Designing a minibinder against a peroxiredoxin

The target is a protein from PVC group bacteria, annotated as a peroxiredoxin.

Target sequence: MKVNIRHLLVIGAVTMTGLFQFGCTAQAGQQAVSDGVFVHISTGPEQPHKVLMGLKMAELMSEDHDVLVYMDVNGILDVLKDGPNLKKEPFGYSHDIIKELVSRGVPVYACPGCMKSFGKTKDDLLPGVQVAEKKGFFDFTRGRILTIDY

Starting binder, 68 residues: DDEFDYDYRNVLKKEEGDKWVVVYVEKTDDPDIVKLYIYMNDDGDEFYFSIYFKKKTAKKIIEFLKKF

Computed backbone of the complex, before any changes:
């Protein structure tokens, strides 16, 4: 048996299917820890506080939840090799947070259309940051999705 | 420690000018899991959400938000 929250999910999934629909909140509460968090960052280096908040929130949430970080619009500028390493206390450095997210296996995606608009390619991205793919959006979690937008 | 043994409790209330954060904790039937309710305003950008966490994770989040 290979489950992460899986000590709870496997047991809960087998037993809770019918009861979940009838408001067994204790079991639903345990299942809800498996919910995913979609962190959308559309702000660029001109708004370092928002960028760092989104990245840090993704880092903290990834401790217990599946997380996907999606950079689009100006947000792709935050994940470029040659882009600025944003800093603000108490958040630390943006590149360090991104590195930590990547090391945890958290998908950090850049919008391909937005990259094209800025004349960027996948080779311009920080190590481990990925060009967004449809499959990743649908596969990052099996639970319900909380969306947080920066 | 005992801050998580309530049905619904304010565990952080911080305000400095236009920036504020308020956090409530609600215990669950699982002694290791709580629900956080997070309200924050950052220079006019208001956020509200609630999500379940393990108590250990909830403590880390609350400690970070105290520095916010």
């Amino acid at each position: 048996m290979k489950v992460n929250i899986r000590h709870l999910l496997v047991i809960g999934a087998v037993t809770m299917t019918g009861l979940f629909q009838f408001g067994c909140t204790a079991q639903a509460g345990q299942q809800a820890v498996s919910d995913g968090v979609f962190v959308h960052i559309s702000t660029g280096p001109e708004q370092p506080h928002k960028v760092l908040m989104g990245l840090k929130m993704a880092e903290l949430m990834s401790e217990d939840h599946d997380v996907l970080v999606y950079m689009d619009v100006n947000g792709i500028l935050d994940v470029l090799k040659d882009g600025p390493n944003l800093k603000k206390e108490p958040f630390g450095y943006s590149h360090d947070i991104i590195k930590e997210l990547v090391s945890r296996g958290v998908p950090v995606y850049a919008c391909p259309g937005c990259m094209k608009s800025f004349g960027k390619t996948k080779d311009d991205l920080l190590p481990g940051v990925q060009v967004a793919e449809k499959k990743g959006f649908f596969d990052f979690t099996r639970g319900r999705i909380l969306t947080i937008d920066y | 420690d005992d801050e998580f043994d309530y049905d619904y409790r304010n565990v952080l209330k911080k305000e400095e000018g236009d920036k504020w954060v308020v956090v409530y904790v609600e215990k669950t039937d699982d002694p290791d899991i709580v629900k956080l309710y997070i309200y924050m305003n950052d220079d006019g950008d208001e956020f509200y959400f609630s999500i379940y966490f393990k108590k250990k994770t909830a403590k880390k989040i609350i400690e970070f938000l105290k520095k916010f």

The site spans a target helix carrying M53, M57, L60, M61 and D64, a loop with P90 and F91, a strand with L146, I148 and Y150, and a helical stretch around A32 and V33. Every structure and binding effect here is computed, not measured. Each trial alters the binder and is compared with the reference, the best design so far, initially the starting binder.

1. Problem: What does Y52L do in the binder's fourth strand? Solution: It is predicted to be neutral, and the reference stands. The pose shifts and tyrosine's packing against target G29, A32 and V33 disappears. The backbone hydrogen bond to target H65 survives, so the ring seems dispensable.

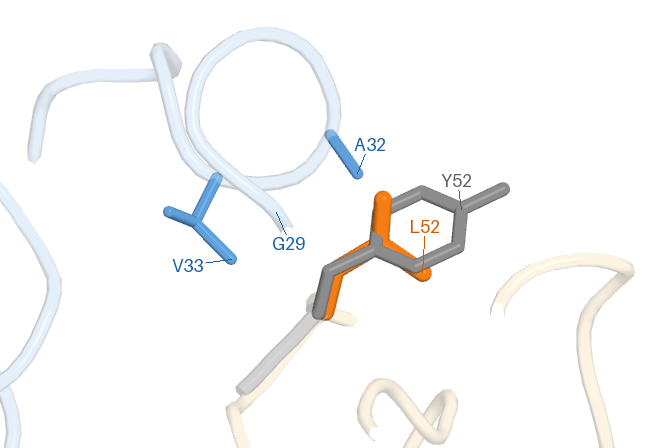
Y52L beside target G29, A32 and V33, with the old side chain gray, the new one orange and target residues blue. The close-ups each come from a single predicted structure, whose polar contacts are dashed; the text goes by what most predictions agree on, which may be fewer bonds.

2. Problem: How does F49L, on the same strand, fare? Solution: Predicted affinity is about unchanged, and the change is dropped. Phenylalanine touches target M61, L146 and I148, whereas leucine, in a shifted pose, reaches only M61. A smaller hydrophobic group apparently suffices.

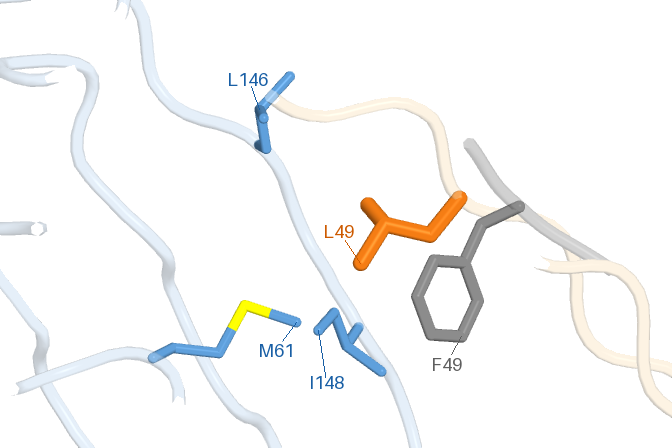
F49L with target M61, L146 and I148.

3. Problem: What follows from D42Y in a loop and I51H in the fourth strand? Solution: Predicted affinity decreases, so neither is kept. D42 hydrogen-bonds to target H49, and I51 rests against target H65 and L146. The variant cannot be placed reliably. Either losing that bond or adding polarity beside L146 could be responsible.

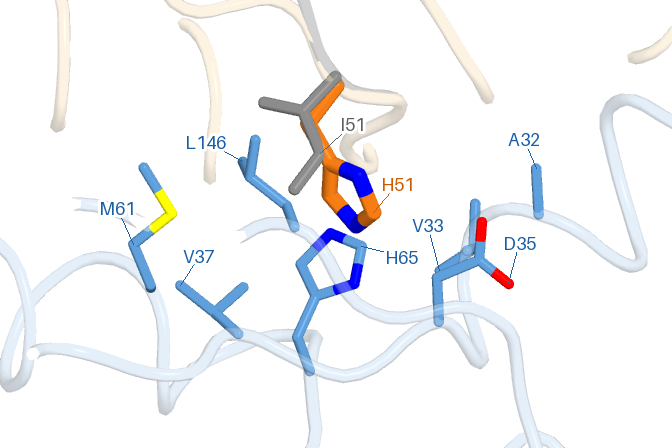
I51H near target M61, H65 and L146.

4. Problem: How do K54R in the fourth strand and I61K in the helix affect binding? Solution: They are predicted to weaken it and are discarded. K54 meets target D64 through packing and a backbone hydrogen bond, while I61 touches target L60. A charge beside that leucine is a plausible cost, but the pose is uncertain and neither change is isolated.

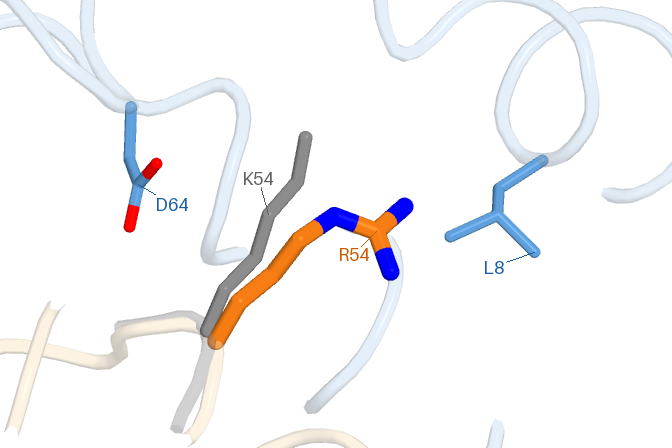
K54R with target L8 and D64.

5. Problem: What happens when F49L accompanies F64N in the helix? Solution: The variant is predicted to bind worse and is set aside. Its placement is unresolved. Since F49L alone is tolerated, suspicion falls on the small, polar asparagine, which replaces a ring lying against target K56, L60, P90 and F91.

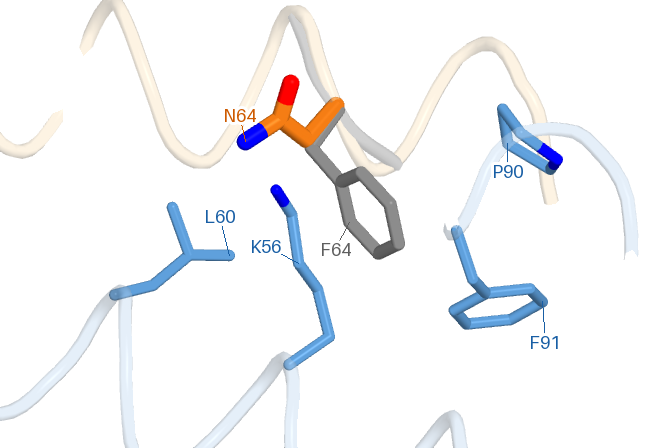
F64N with target K56, L60, P90 and F91.

6. Problem: What do F53L in the fourth strand and T57I in the helix do together? Solution: The pair is predicted to be deleterious and is dropped. F53 contacts target M61, D64 and H65, while T57 touches target E63 and hydrogen-bonds to D64. No dependable pose emerges; losing either the ring or the hydroxyl might matter.

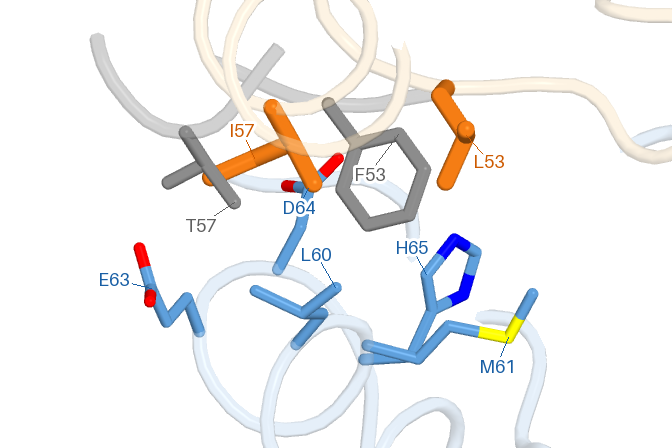
F53L and T57I with target M61, E63, D64 and H65.

7. Problem: What is the effect of F68L at the binder's C terminus? Solution: Predicted affinity increases, making this the reference. Leucine retains phenylalanine's contacts with target M53 and F91 and adds P90, suggesting that its branched shape fits this hydrophobic corner better. Binder K60 also replaces T57 in packing against target E63.

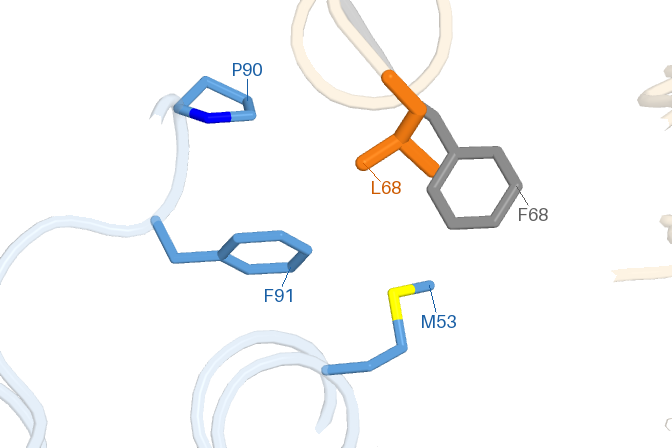
F68L with target M53, P90 and F91.

8. Problem: How does K35Y in the third strand fare? Solution: It is predicted to bind much worse and is discarded. K35 has no persistent target contact and the variant has no reliable pose, so the contacts offer no explanation.

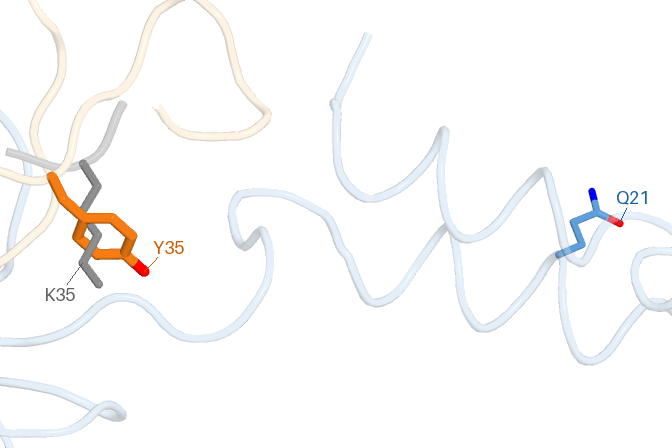
K35Y near target Q21.

9. Problem: What does F64L do in the helix? Solution: It is predicted to weaken binding, leaving the reference in place. The pose becomes uncertain. Leucine is hydrophobic too, but probably cannot span target K56, L60, P90 and F91 as the flat ring does.

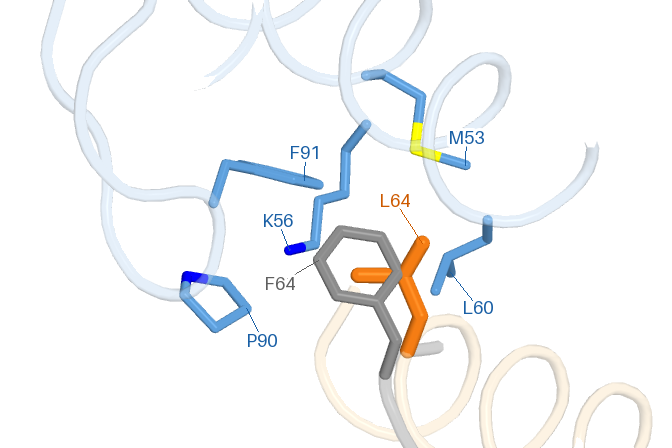
F64L with target M53, K56, L60, P90 and F91.

10. Problem: What results from K35A in the third strand with F53Y in the fourth? Solution: Predicted affinity decreases sharply, and both are dropped. K35 has no lasting target contact, while F53Y adds a hydroxyl to the ring against target M61, D64 and H65. The variant is not placed convincingly, and this trial cannot separate the changes.

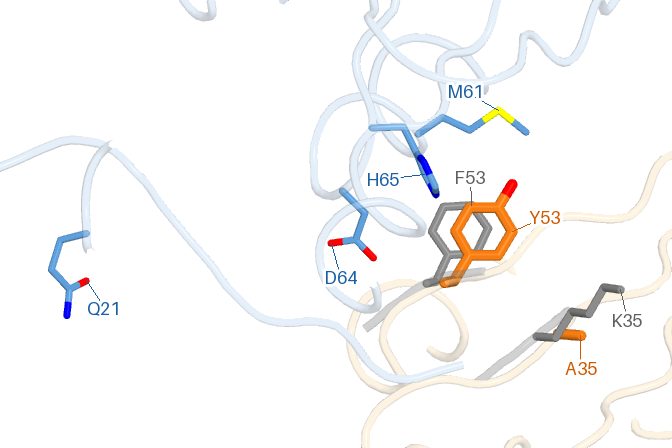
K35A and F53Y with target Q21, M61, D64 and H65.

11. Problem: How does L65F in the helix affect binding? Solution: It is predicted to be neutral and is not adopted. Leucine makes no regular target contact, whereas phenylalanine reaches target M53 and M57. The pose shifts and other contacts rearrange, perhaps offsetting the added packing.

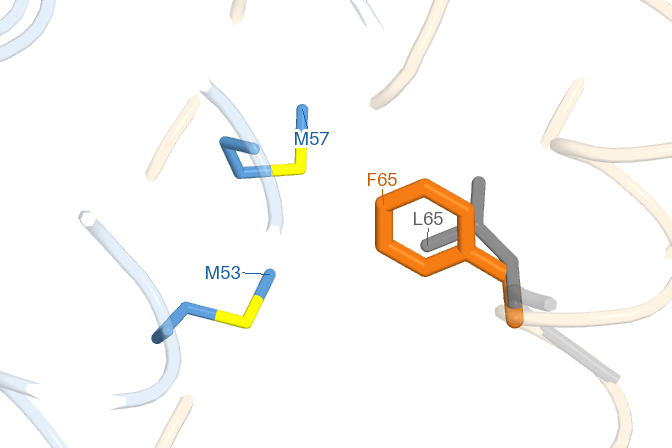
L65F with target M53 and M57.

12. Problem: What happens when Y52L is paired with I61L in the helix? Solution: Predicted affinity holds roughly level, so the reference stays. In a shifted pose, binder position 52 trades target A28 and A32 for V33, keeping its backbone bond to H65. Binder position 61 trades target L60 for M57. These hydrophobic exchanges seem to balance.

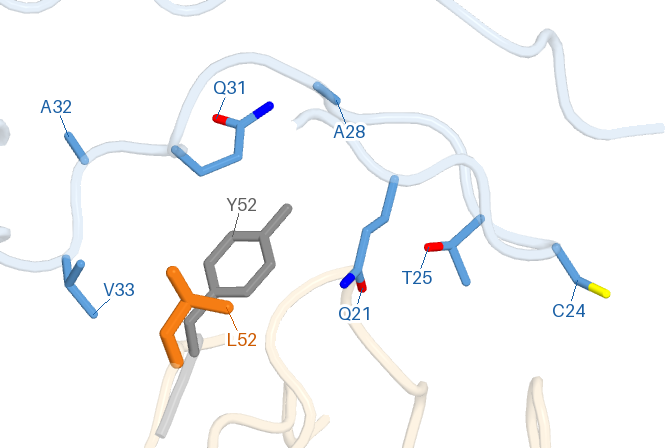
Y52L near target A28, A32 and V33.

13. Problem: What does the loop change D45G do? Solution: It is predicted to be beneficial and joins the reference. Aspartate's salt bridge to target K50 disappears, and glycine forms no stable contact, so the contacts do not explain the gain. Glycine may ease the turn leading into the fourth strand.

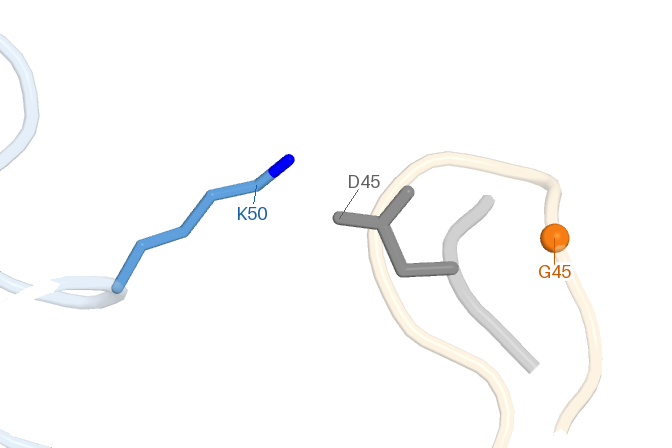
D45G beside target K50.

14. Problem: How does F64P in the helix fare? Solution: It is predicted to be strongly deleterious and is discarded. No reliable pose is found. Proline removes the aromatic ring from target K56, L60, P90 and F91 and, lacking a backbone NH, may also distort the helix.

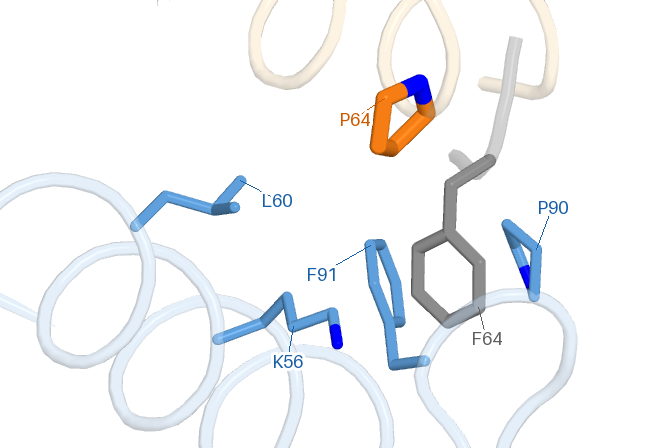
F64P with target K56, L60, P90 and F91.

15. Problem: What follows from F47H in the fourth strand? Solution: The variant is predicted to bind better and becomes the reference. F47 by now has no consistent target contact. In a shifted pose, histidine lies against target I148 and Y150 and hydrogen-bonds to the D149 backbone, while binder D43 meets target H49. A ring with polar atoms probably suits this strand edge.

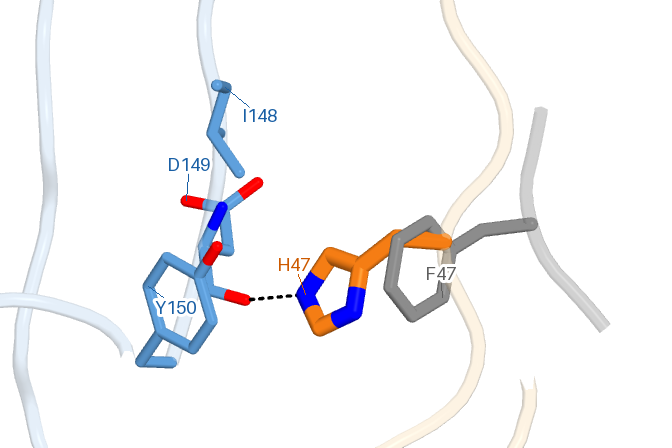
F47H with target I148, D149 and Y150.

16. Problem: What is the effect of F64M in the helix? Solution: Predicted affinity decreases steeply, and the change is dropped. The pose is unresolved. Flexible methionine presumably cannot reproduce the ring's broad, rigid face against target K56, L60, P90 and F91.

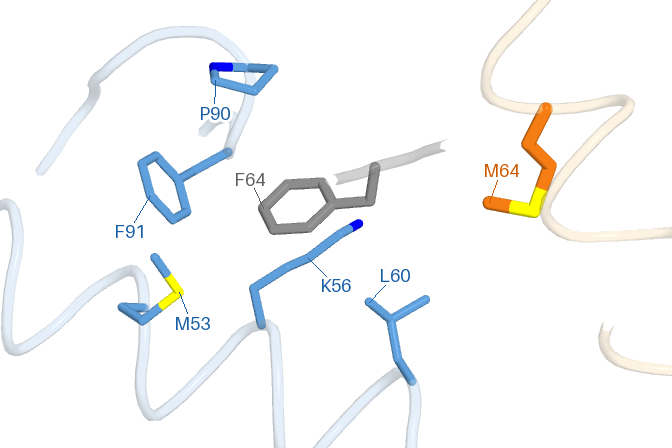
F64M with target M53, K56, L60, P90 and F91.

17. Problem: What do E26L in the second strand and I61M in the helix do together? Solution: They are predicted to strengthen binding, and both enter the reference. Binder E26 only grazes target T15, and leucine makes no sustained contact. Binder I61 touches target L60, while methionine reaches target M57, L60 and M61. As the pose shifts, binder D42 hydrogen-bonds to target H49 and binder F64 gains target M53. Methionine's reach may help, but neither change is isolated.

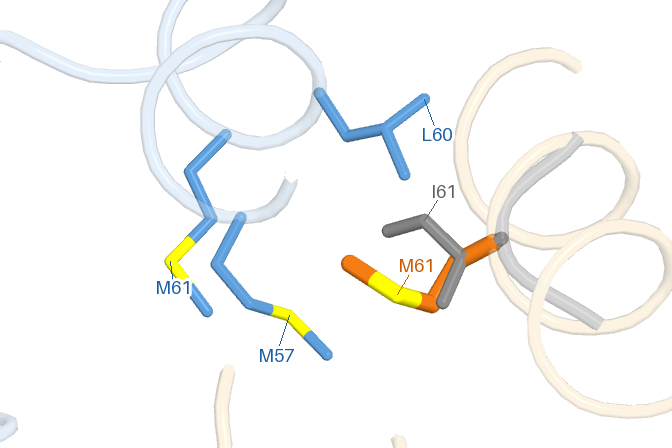
I61M with target M57, L60 and M61.

18. Problem: How does F64K in the helix affect binding? Solution: It is predicted to weaken binding greatly and is discarded. Its placement is uncertain. Lysine removes the ring from the largely nonpolar patch of target M53, L60, P90 and F91, and its charge may repel target K56.

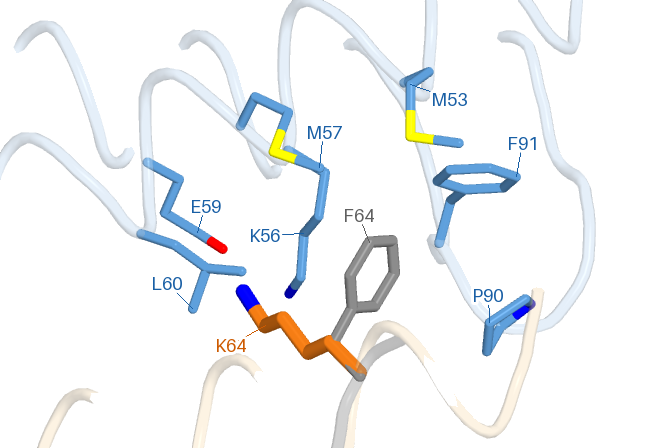
F64K with target M53, K56, L60, P90 and F91.

19. Problem: What does F53Y do alone in the fourth strand? Solution: The variant is predicted to bind far worse, and the reference stands. Tyrosine keeps target M61 and D64 but loses H65. Binder M40 gains packing on target M53, but binder F64 loses it; binder D43 loses its salt bridge to target K88, and binder K60 its packing on target E63. The hydroxyl probably fits poorly, which could also account for trial 10.

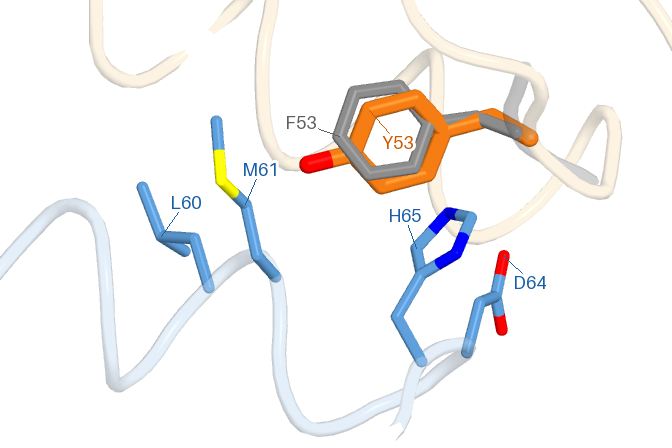
F53Y with target L60, M61, D64 and H65.

The best design is that of trial 17, carrying E26L, D45G, F47H, I61M and F68L. It is predicted to bind far better than the starting binder, with a confidently modelled interface.

Final binder: DDEFDYDYRNVLKKEEGDKWVVVYVLKTDDPDIVKLYIYMNDDGGEHYFSIYFKKKTAKKMIEFLKKL

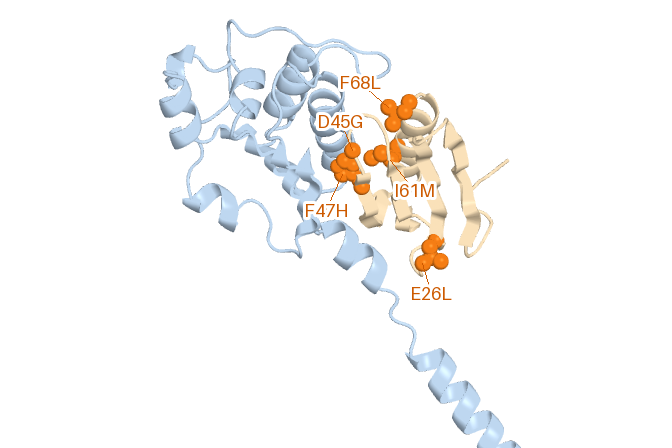
The final complex, with the target pale blue, the binder pale orange and side chains that differ from the start as orange spheres.

The predictions favor a hydrophobic face against the target's central helix. Binder position 64 needs phenylalanine against target M53, K56, L60, P90 and F91, and position 53 favors phenylalanine beside target M61, D64 and H65. Leucine suits binder position 68. Methionine at 61 covers target M57, L60 and M61, though its benefit is seen only alongside E26L. Binder positions 49 and 52 tolerate leucine.

Around this core, the models favor histidine at binder position 47, bonded to the target D149 backbone, and glycine at 45. They retain backbone bonds from binder Y52 and K54 to target H65 and D64, and polar pairs joining binder D42, D43, T57 and K60 to target H49, K88, D64 and E63, respectively. They disfavor nonaromatic replacements at binder position 64, tyrosine at 53 or 35 and, less certainly, polar or charged side chains at 51 and 61.